Client: The target is a DUF2383 domain-containing protein from Eubacteriales, and this is its sequence: MEQNCNVALLNEIYQNSKMGIDAIDTVSKKVDDRQLKSDLTTQSEQYSQFASQARQELAQRGTAPIDNGPLSKASLWSSIQFNTLIDSTPSHIAEMMINGSTMGIVQMTKQVREHSDIDDPVRNMASRLIRQEQDNIERMKQYL
The starting binder is a minibinder of 64 residues: MSLKELSNVAAKIAQEVFQYLIELGEEAIKNGDDEKAERVQKAQFSLTDAAQAIQKLISEEEKQ

The two are predicted to dock like this:
Amino acid sequence: MEQNCNVALLNEIYQNSKMGIDAIDTVSKKVDDRQLKSDLTTQSEQYSQFASQARQELAQRGTAPIDNGPLSKASLWSSIQFNTLIDSTPSHIAEMMINGSTMGIVQMTKQVREHSDIDDPVRNMASRLIRQEQDNIERMKQYL
Amino acid sequence: MSLKELSNVAAKIAQEVFQYLIELGEEAIKNGDDEKAERVQKAQFSLTDAAQAIQKLISEEEKQ
Repeated sequence: MEQNCNVALLNEIYQNSKMGIDAIDTVSKKVDDRQLKSDLTTQSEQYSQFASQARQELAQRGTAPIDNGPLSKASLWSSIQFNTLIDSTPSHIAEMMINGSTMGIVQMTKQVREHSDIDDPVRNMASRLIRQEQDNIERMKQYL
Repeated sequence: MSLKELSNVAAKIAQEVFQYLIELGEEAIKNGDDEKAERVQKAQFSLTDAAQAIQKLISEEEKQ
């Protein structure tokens, strides 16, 4: 159980990062604003780094990452498509991204607090992802 | 059929239905048919909620 806390948190980091990449891949097709598109590309690259780091840590612990389930991916894709159907302005897209980042921070913060035996490298990775999401929120506020 | 295979098939079907709902929504908006657009929105929310709930159950079963 306690040894699995690190693997569980690493998988949460991996899955949340991959969800962020998928969200940006879907929403970027709706973005015409050059600065917003550049900011989203930067965010996607940062999520990719977290996903790679989590996968590497999982591999060192003898496990493969667990991908997001296909129904979750379909739901995310559909939610983004429908929410941008009427309004794909930079302001609305930024609001969607802020809401997603906020949910990610809440989930990750709860996971860290619920698992007392997390190794320092895993705890530090989760803290860095939380800080990155906070920075992403501030960056997206520019477009509101 | 395994639980994983069933979930993949379900996701593909859901995505096809989502695509159809998006097309209906686009048509309703183009035609100014607010009542139809609202019904399409409700259908998409319901399907999204069901898909997320099913994924949660599938994920729980795979951890056992």
Where does the binder sit, and what is the evidence?

Consultant: Two binder helices lie on the target's 70–82 stretch and its flanking loops. Binder helix 1 runs along Pro70, Leu71, Ala74, Trp77, Ser78 and Gln81, reaching Leu85 and Ile86 at its far end. Binder helix 2 covers Leu71, Ser75, Ser78 and Phe82, and Gln55 bonds to the backbone of Leu71. The surface is largely greasy, with a few serines between. Structures and rankings alike come from computer modelling, not from laboratory measurement.

Client: The first step pairs two swaps on binder helix 2, p.Thr48Gln/p.Ala51Leu. How does it fare?

Consultant: It ranks far lower than the starting design, which stays the reference. Thr48 sits against the target's Ser75 and Ala51 against its Leu71. With both side chains enlarged, the model gives no placement it trusts, so the new contacts cannot be read. Lack of room is a plausible cause, but the pair does not show which swap matters.

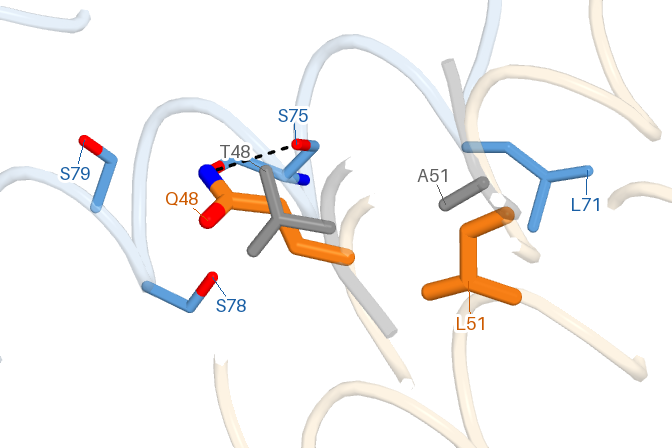
p.Thr48Gln/p.Ala51Leu, with the old side chains in gray, the new ones in orange and the target's Leu71, Ser75, Ser78 and Ser79 in blue. In every panel, a dashed line is a polar contact in that particular model; the text goes by what most predictions agree on, which may be fewer bonds.

Client: On the same reference, what does p.Ile22Thr/p.Gln41Met do, with one swap on each binder helix?

Consultant: Far worse is where this one ranks, and the reference stands. Ile22 rests on the target's Trp77 and Gln81, while Gln41 touches Phe82. No reliable placement emerges for either newcomer. Thr is smaller and more polar than Ile, which may suit the Trp77 region poorly, though Met41 could equally be at fault.

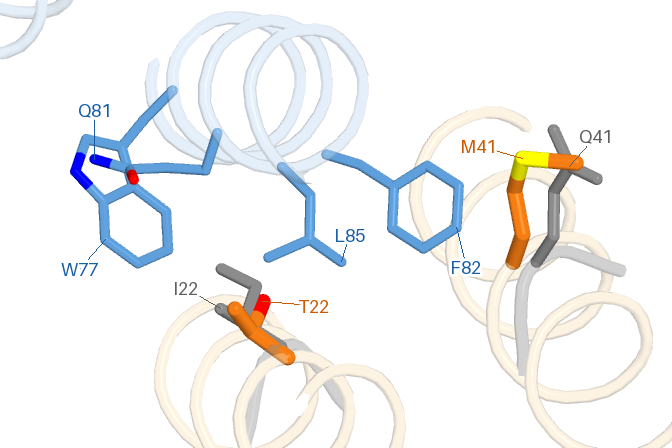
p.Ile22Thr/p.Gln41Met laid onto the earlier design's pose, beside target residues Trp77, Gln81, Phe82 and Leu85.

Client: Next comes p.Ser7Lys/p.Ala37Leu. Ser7 is near the start of binder helix 1 and Ala37 is on helix 2. What happens?

Consultant: The pair ranks lower, so nothing is carried forward. Ser7 only grazes the target's Pro70 and Leu71, and Ala37 has no lasting contact with the target at all. The modelled position of the variant is too uncertain to interpret. A long, charged Lys facing Pro70 and Leu71 is a likely problem, but the two swaps arrive together.

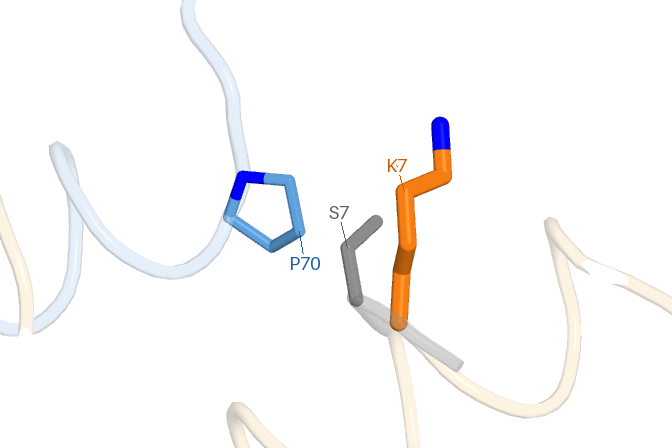
p.Ser7Lys, from the step that also carries p.Ala37Leu, near the target's Pro70.

Client: Take p.Thr48Gln by itself, still on the starting design. Does it behave differently from the earlier pair?

Consultant: No, it also ranks far lower, and the reference is unchanged. Thr48 packs against the target's Ser75, and the model cannot settle where Gln48 would go. So this swap is costly without any help from Leu51. The longer side chain may simply not fit here, at least with the rest of the starting design around it.

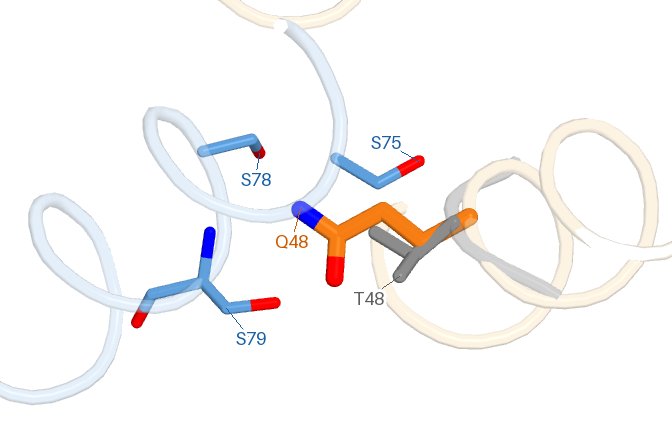
p.Thr48Gln laid onto the earlier design's pose, with the target's Ser75, Ser78 and Ser79.

Client: And the other half of that pair, p.Ala51Leu alone?

Consultant: This too ranks far worse, leaving the starting design as the reference. Ala51 makes a small, greasy contact with the target's Leu71. Leu is greasy as well, so polarity is not the obvious difference; size is, and the closely packed helix may have no space for it. The model yields no dependable pose to check that against.

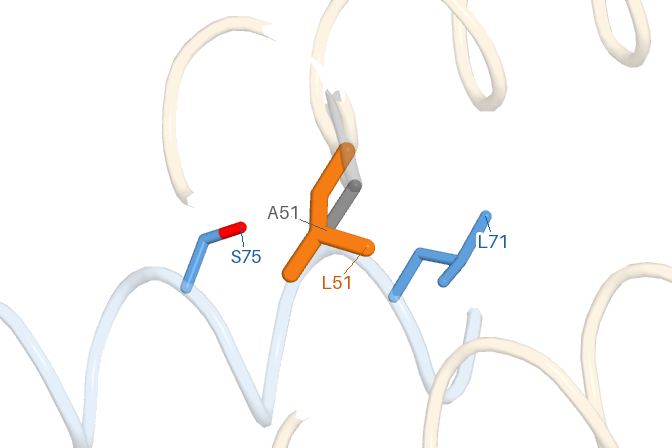
p.Ala51Leu, with the target's Leu71 and Ser75.

Client: What about p.Phe18Met/p.Val40Leu? Phe18 is in the middle of binder helix 1, and Val40 is on helix 2.

Consultant: Against the reference, the pair ranks far lower and is dropped. Phe18 lies across the target's Ala74, Trp77 and Ser78, and Val40 meets Phe82. Met keeps the grease but gives up the aromatic ring, which may matter beside Trp77. The new pose is not trustworthy, and the share owed to Leu40 is unknown.

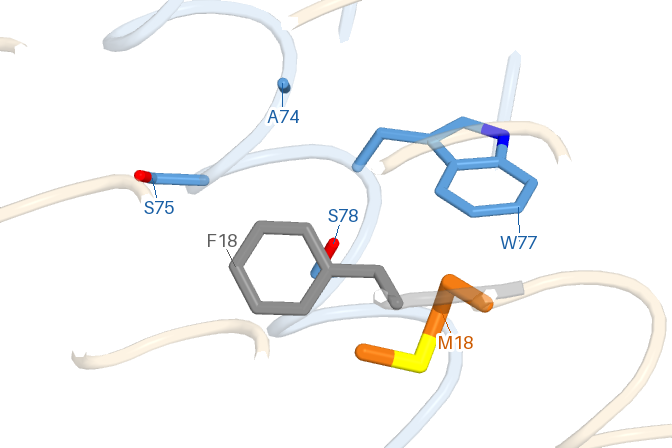
p.Phe18Met, from the step that also carries p.Val40Leu, with target residues Ala74, Ser75, Trp77 and Ser78.

Client: Now p.Ser7Lys without its earlier partner. How does it rank?

Consultant: Far lower than the reference, which holds. Ser7's light touch on the target's Pro70 and Leu71 gives way to a Lys the model cannot place with confidence. Because Lys7 alone ranks so poorly, Leu37 need not be blamed for the earlier pair's result. Length and charge next to a greasy patch remain the likeliest explanation.

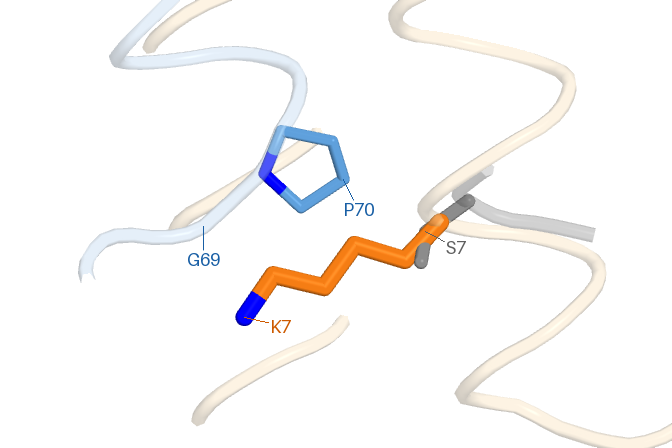
p.Ser7Lys laid onto the earlier design's pose, near the target's Gly69 and Pro70.

Client: The following step is p.Gly25Ala/p.Gln41Arg, again on the starting design. Where does it land?

Consultant: It ranks higher, so Ala25 and Arg41 are carried forward into a new reference. Gly25 only skims the target's Leu85, whereas Ala25 packs against Phe82. Gln41 had packed on Phe82, and Arg41 now just grazes it. The extra greasy contact from Ala25 may explain the gain, but the swaps are not tested apart.

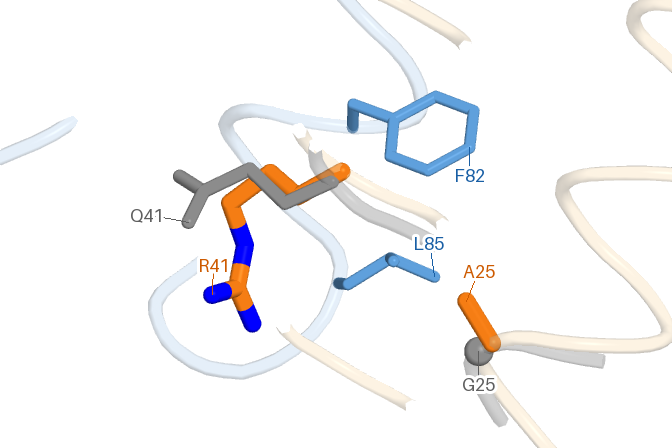
p.Gly25Ala/p.Gln41Arg, with the target's Phe82 and Leu85.

Client: On that new reference, p.Ile22Leu/p.Glu26Gly changes two neighbors on binder helix 1. What is the result?

Consultant: Better again in the ranking, and Leu22 and Gly26 join the reference. Ile22 touches the target's Trp77, Gln81 and Phe82; Leu22 keeps the last two and trades Trp77 for Leu85. Glu26 packs on Leu85, while Gly26 hardly reaches it. Taking a charge away from greasy Leu85 may help, though the credit cannot be divided between the two.

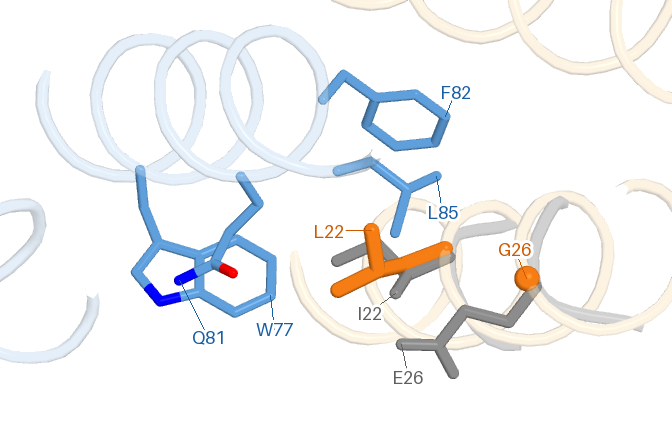
p.Ile22Leu/p.Glu26Gly, with target residues Trp77, Gln81, Phe82 and Leu85.

Client: With four swaps now in the reference, how does p.Ser7Lys/p.Gln44Ile do?

Consultant: It ranks far lower, and the reference stays put. Gln44, on binder helix 2, hydrogen-bonds to the target's Ser78 and packs on Phe82; Ser7 still brushes Pro70 and Leu71. Neither replacement gets a pose worth reading. Lys7 already ranks badly alone on the starting design, so this pair says little about Ile44.

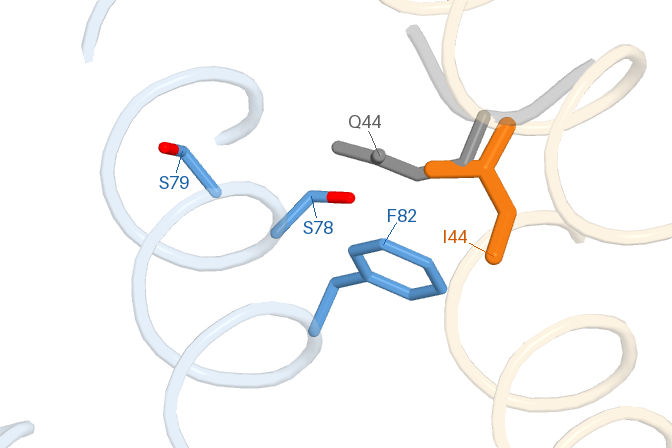
p.Gln44Ile, from the step that also carries p.Ser7Lys, with the target's Ser78, Ser79 and Phe82.

Client: Then p.Gln44Ile/p.Thr48Gln, two swaps on the same face of helix 2?

Consultant: This pair ranks level with the reference, so it is not adopted. Ile44 keeps its packing on the target's Phe82 but loses the hydrogen bond to Ser78. Gln48 makes one to Ser78 instead, packs on Ser79, and bonds to Ser75 through its backbone. One polar contact appears to stand in for the other, which may be why the ranking holds.

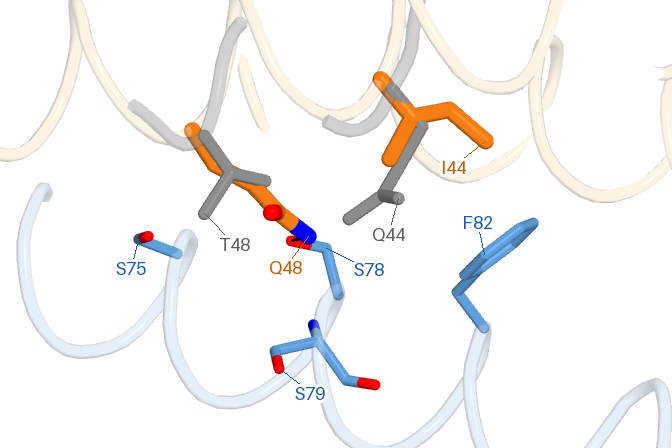
p.Gln44Ile/p.Thr48Gln, with target residues Ser75, Ser78, Ser79 and Phe82.

Client: The same two positions take aromatic residues in p.Gln44Phe/p.Thr48Tyr. What do the predictions say?

Consultant: They rank it far worse than the reference, which is kept. Phe44 packs on the target's Ser78, Ser79 and Phe82 but has no hydrogen bond to Ser78, and Tyr48 packs on Ser75 and Ser79. Meanwhile, on helix 1, Gln15 loses Trp77, and Phe18 loses both Ala74 and Trp77. Two bulky rings may be crowding the interface, though their effects are not separated.

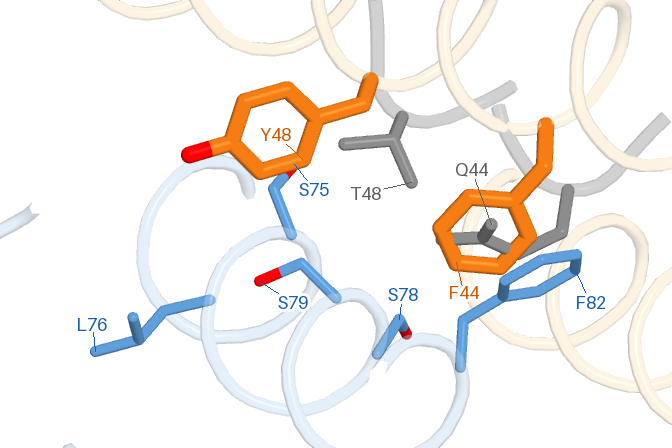
p.Gln44Phe/p.Thr48Tyr, with the target's Ser75, Leu76, Ser78, Ser79 and Phe82.

Client: How about p.Ser7Lys/p.Thr48Gln on the current reference?

Consultant: Nothing is carried forward here: the pair ranks far lower. Ser7 grazes the target's Pro70 and Leu71, and Thr48 packs on Ser75, but the variant's own contacts are left unresolved. Each swap ranks far lower alone on the starting design, so the outcome is in keeping with both. Larger side chains at these two spots again look unwelcome.

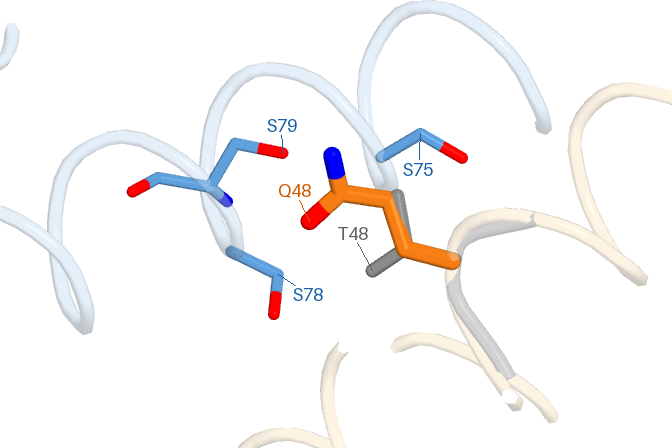
p.Thr48Gln, from the step that also carries p.Ser7Lys, laid onto the earlier design's pose, with the target's Ser75, Ser78 and Ser79.

Client: What does p.Gln44Ile do alone, with Thr48 left in place?

Consultant: Alone, it ranks far worse, and the reference remains. Ile44 still packs on the target's Phe82, but the hydrogen bond to Ser78 is gone and nothing replaces it. Some contacts shift nearby: Leu22 regains Trp77 but gives up Leu85, and Leu21 leaves Phe82. Set beside the level-ranking pair with Gln48, this suggests that a polar partner for Ser78 matters.

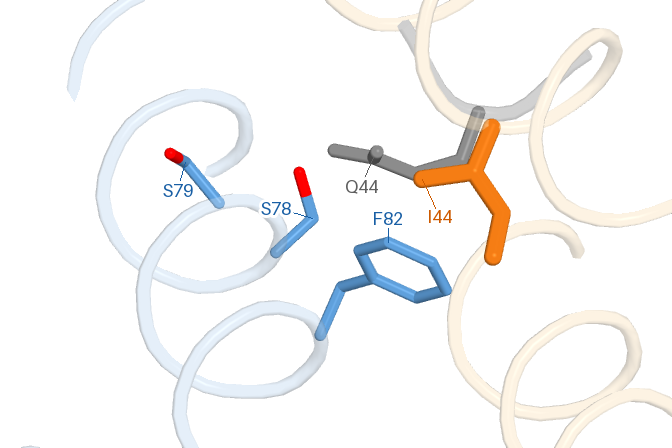
p.Gln44Ile, with the target's Ser78, Ser79 and Phe82.

Client: Turning back to helix 1, what of p.Ser7Met/p.Leu22Ser?

Consultant: The ranking is far lower than the reference, so both are set aside. Leu22 packs on the target's Gln81, Phe82 and Leu85, and a small, polar Ser offers much less to greasy neighbors. Met7 is uncharged but still longer than Ser, so size may count at that position too. With no dependable pose, the blame stays shared.

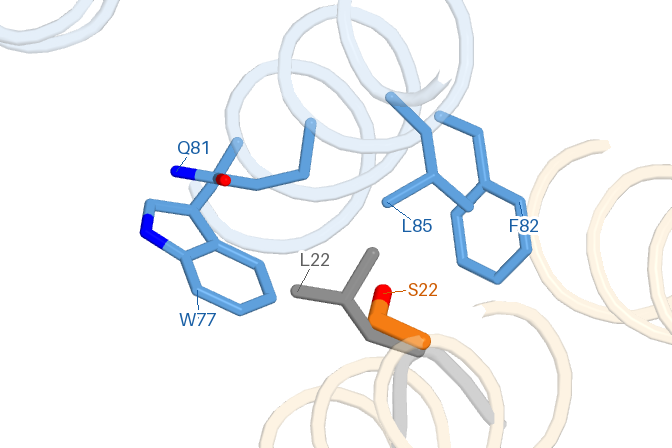
p.Leu22Ser, from the step that also carries p.Ser7Met, laid onto the earlier design's pose, with target residues Trp77, Gln81, Phe82 and Leu85.

Client: And p.Gln19Met/p.Leu21Tyr, also on helix 1?

Consultant: Another pair that ranks far worse, with the reference unchanged. Gln19 has only a marginal contact with the target's Trp77, while Leu21 packs on Phe82. Tyr is larger than Leu and carries a polar group, which may sit badly there. The model cannot fix the new arrangement, and Met19 is not ruled out as the cause.

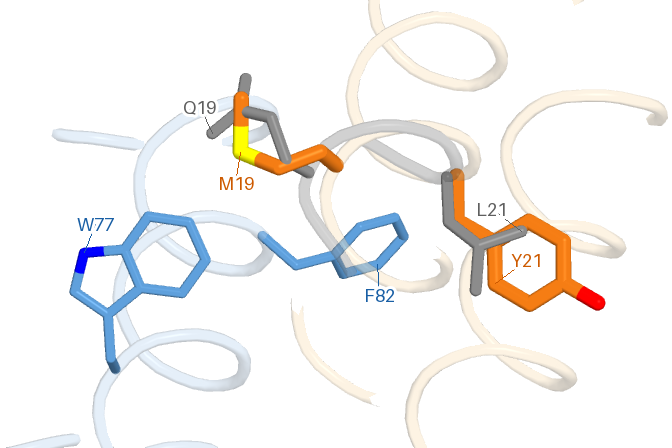
p.Gln19Met/p.Leu21Tyr, with the target's Trp77 and Phe82.

Client: Position 44 comes up once more, as p.Gln44Asn. Does the shorter side chain change anything?

Consultant: It ranks higher, and Asn44 enters the reference. Asn44 retains both the hydrogen bond to the target's Ser78 and the packing on Phe82. Around it, the backbone of Thr48 and the side chain of Gln52 each gain a hydrogen bond to Ser75. A shorter polar residue may let helix 2 settle better against the serines, and as a lone swap it earns the credit.

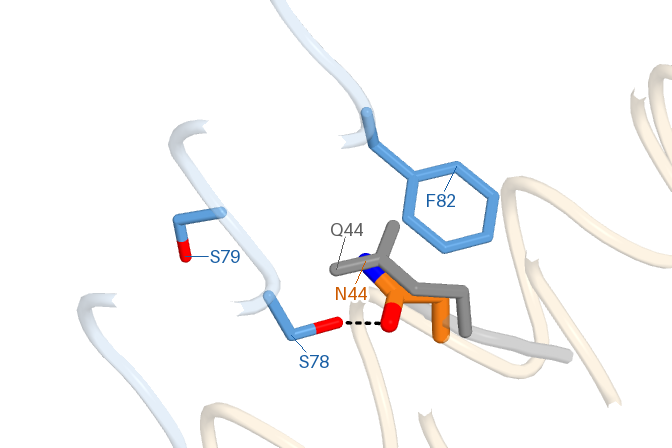
p.Gln44Asn, with the target's Ser78, Ser79 and Phe82.

Client: Which design stands as the overall best, and what does it carry?

Consultant: It is the reference with Asn44, and it ranks far higher than the starting design. It carries p.Ile22Leu/p.Gly25Ala/p.Glu26Gly/p.Gln41Arg/p.Gln44Asn, and its modelled interface is a confident one. Its sequence is: MSLKELSNVAAKIAQEVFQYLLELAGEAIKNGDDEKAERVRKANFSLTDAAQAIQKLISEEEKQ

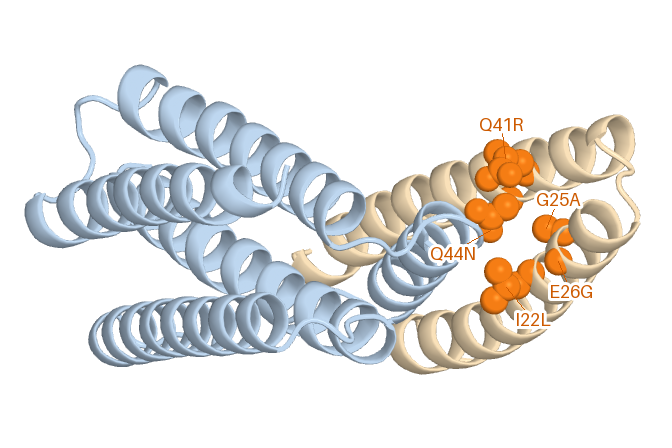
The whole final complex, with the target in pale blue, the binder in pale orange and the side chains that differ from the start as orange spheres.

Client: So what does this target want from a binder?

Consultant: The predictions favor a greasy helix 1 facing Trp77, Phe82 and Leu85 of the target. Phe18, Leu21 and Leu22 carry much of that contact. Replacing them with Met, Tyr or Ser goes with far lower rankings, but always alongside a second swap, so those lessons are tentative. Ala25 and Gly26 sit in higher-ranking pairs, which hints that a small greasy residue near Phe82, and no charge beside Leu85, are welcome.

On helix 2, position 44 wants a polar side chain that bonds to Ser78 while resting on Phe82. Asn is predicted to serve better than Gln, and Ile alone does poorly. Position 48 is best kept as Thr against Ser75; Gln there only holds level when Ile44 accompanies it, taking over the bond to Ser78. Ala51 should stay small against Leu71.

What to avoid, by the same predictions, is bulk where the helices lie close to the target, especially at 48 and 51, and Lys at position 7 beside Pro70 and Leu71. Whether any of these designs really binds remains unknown.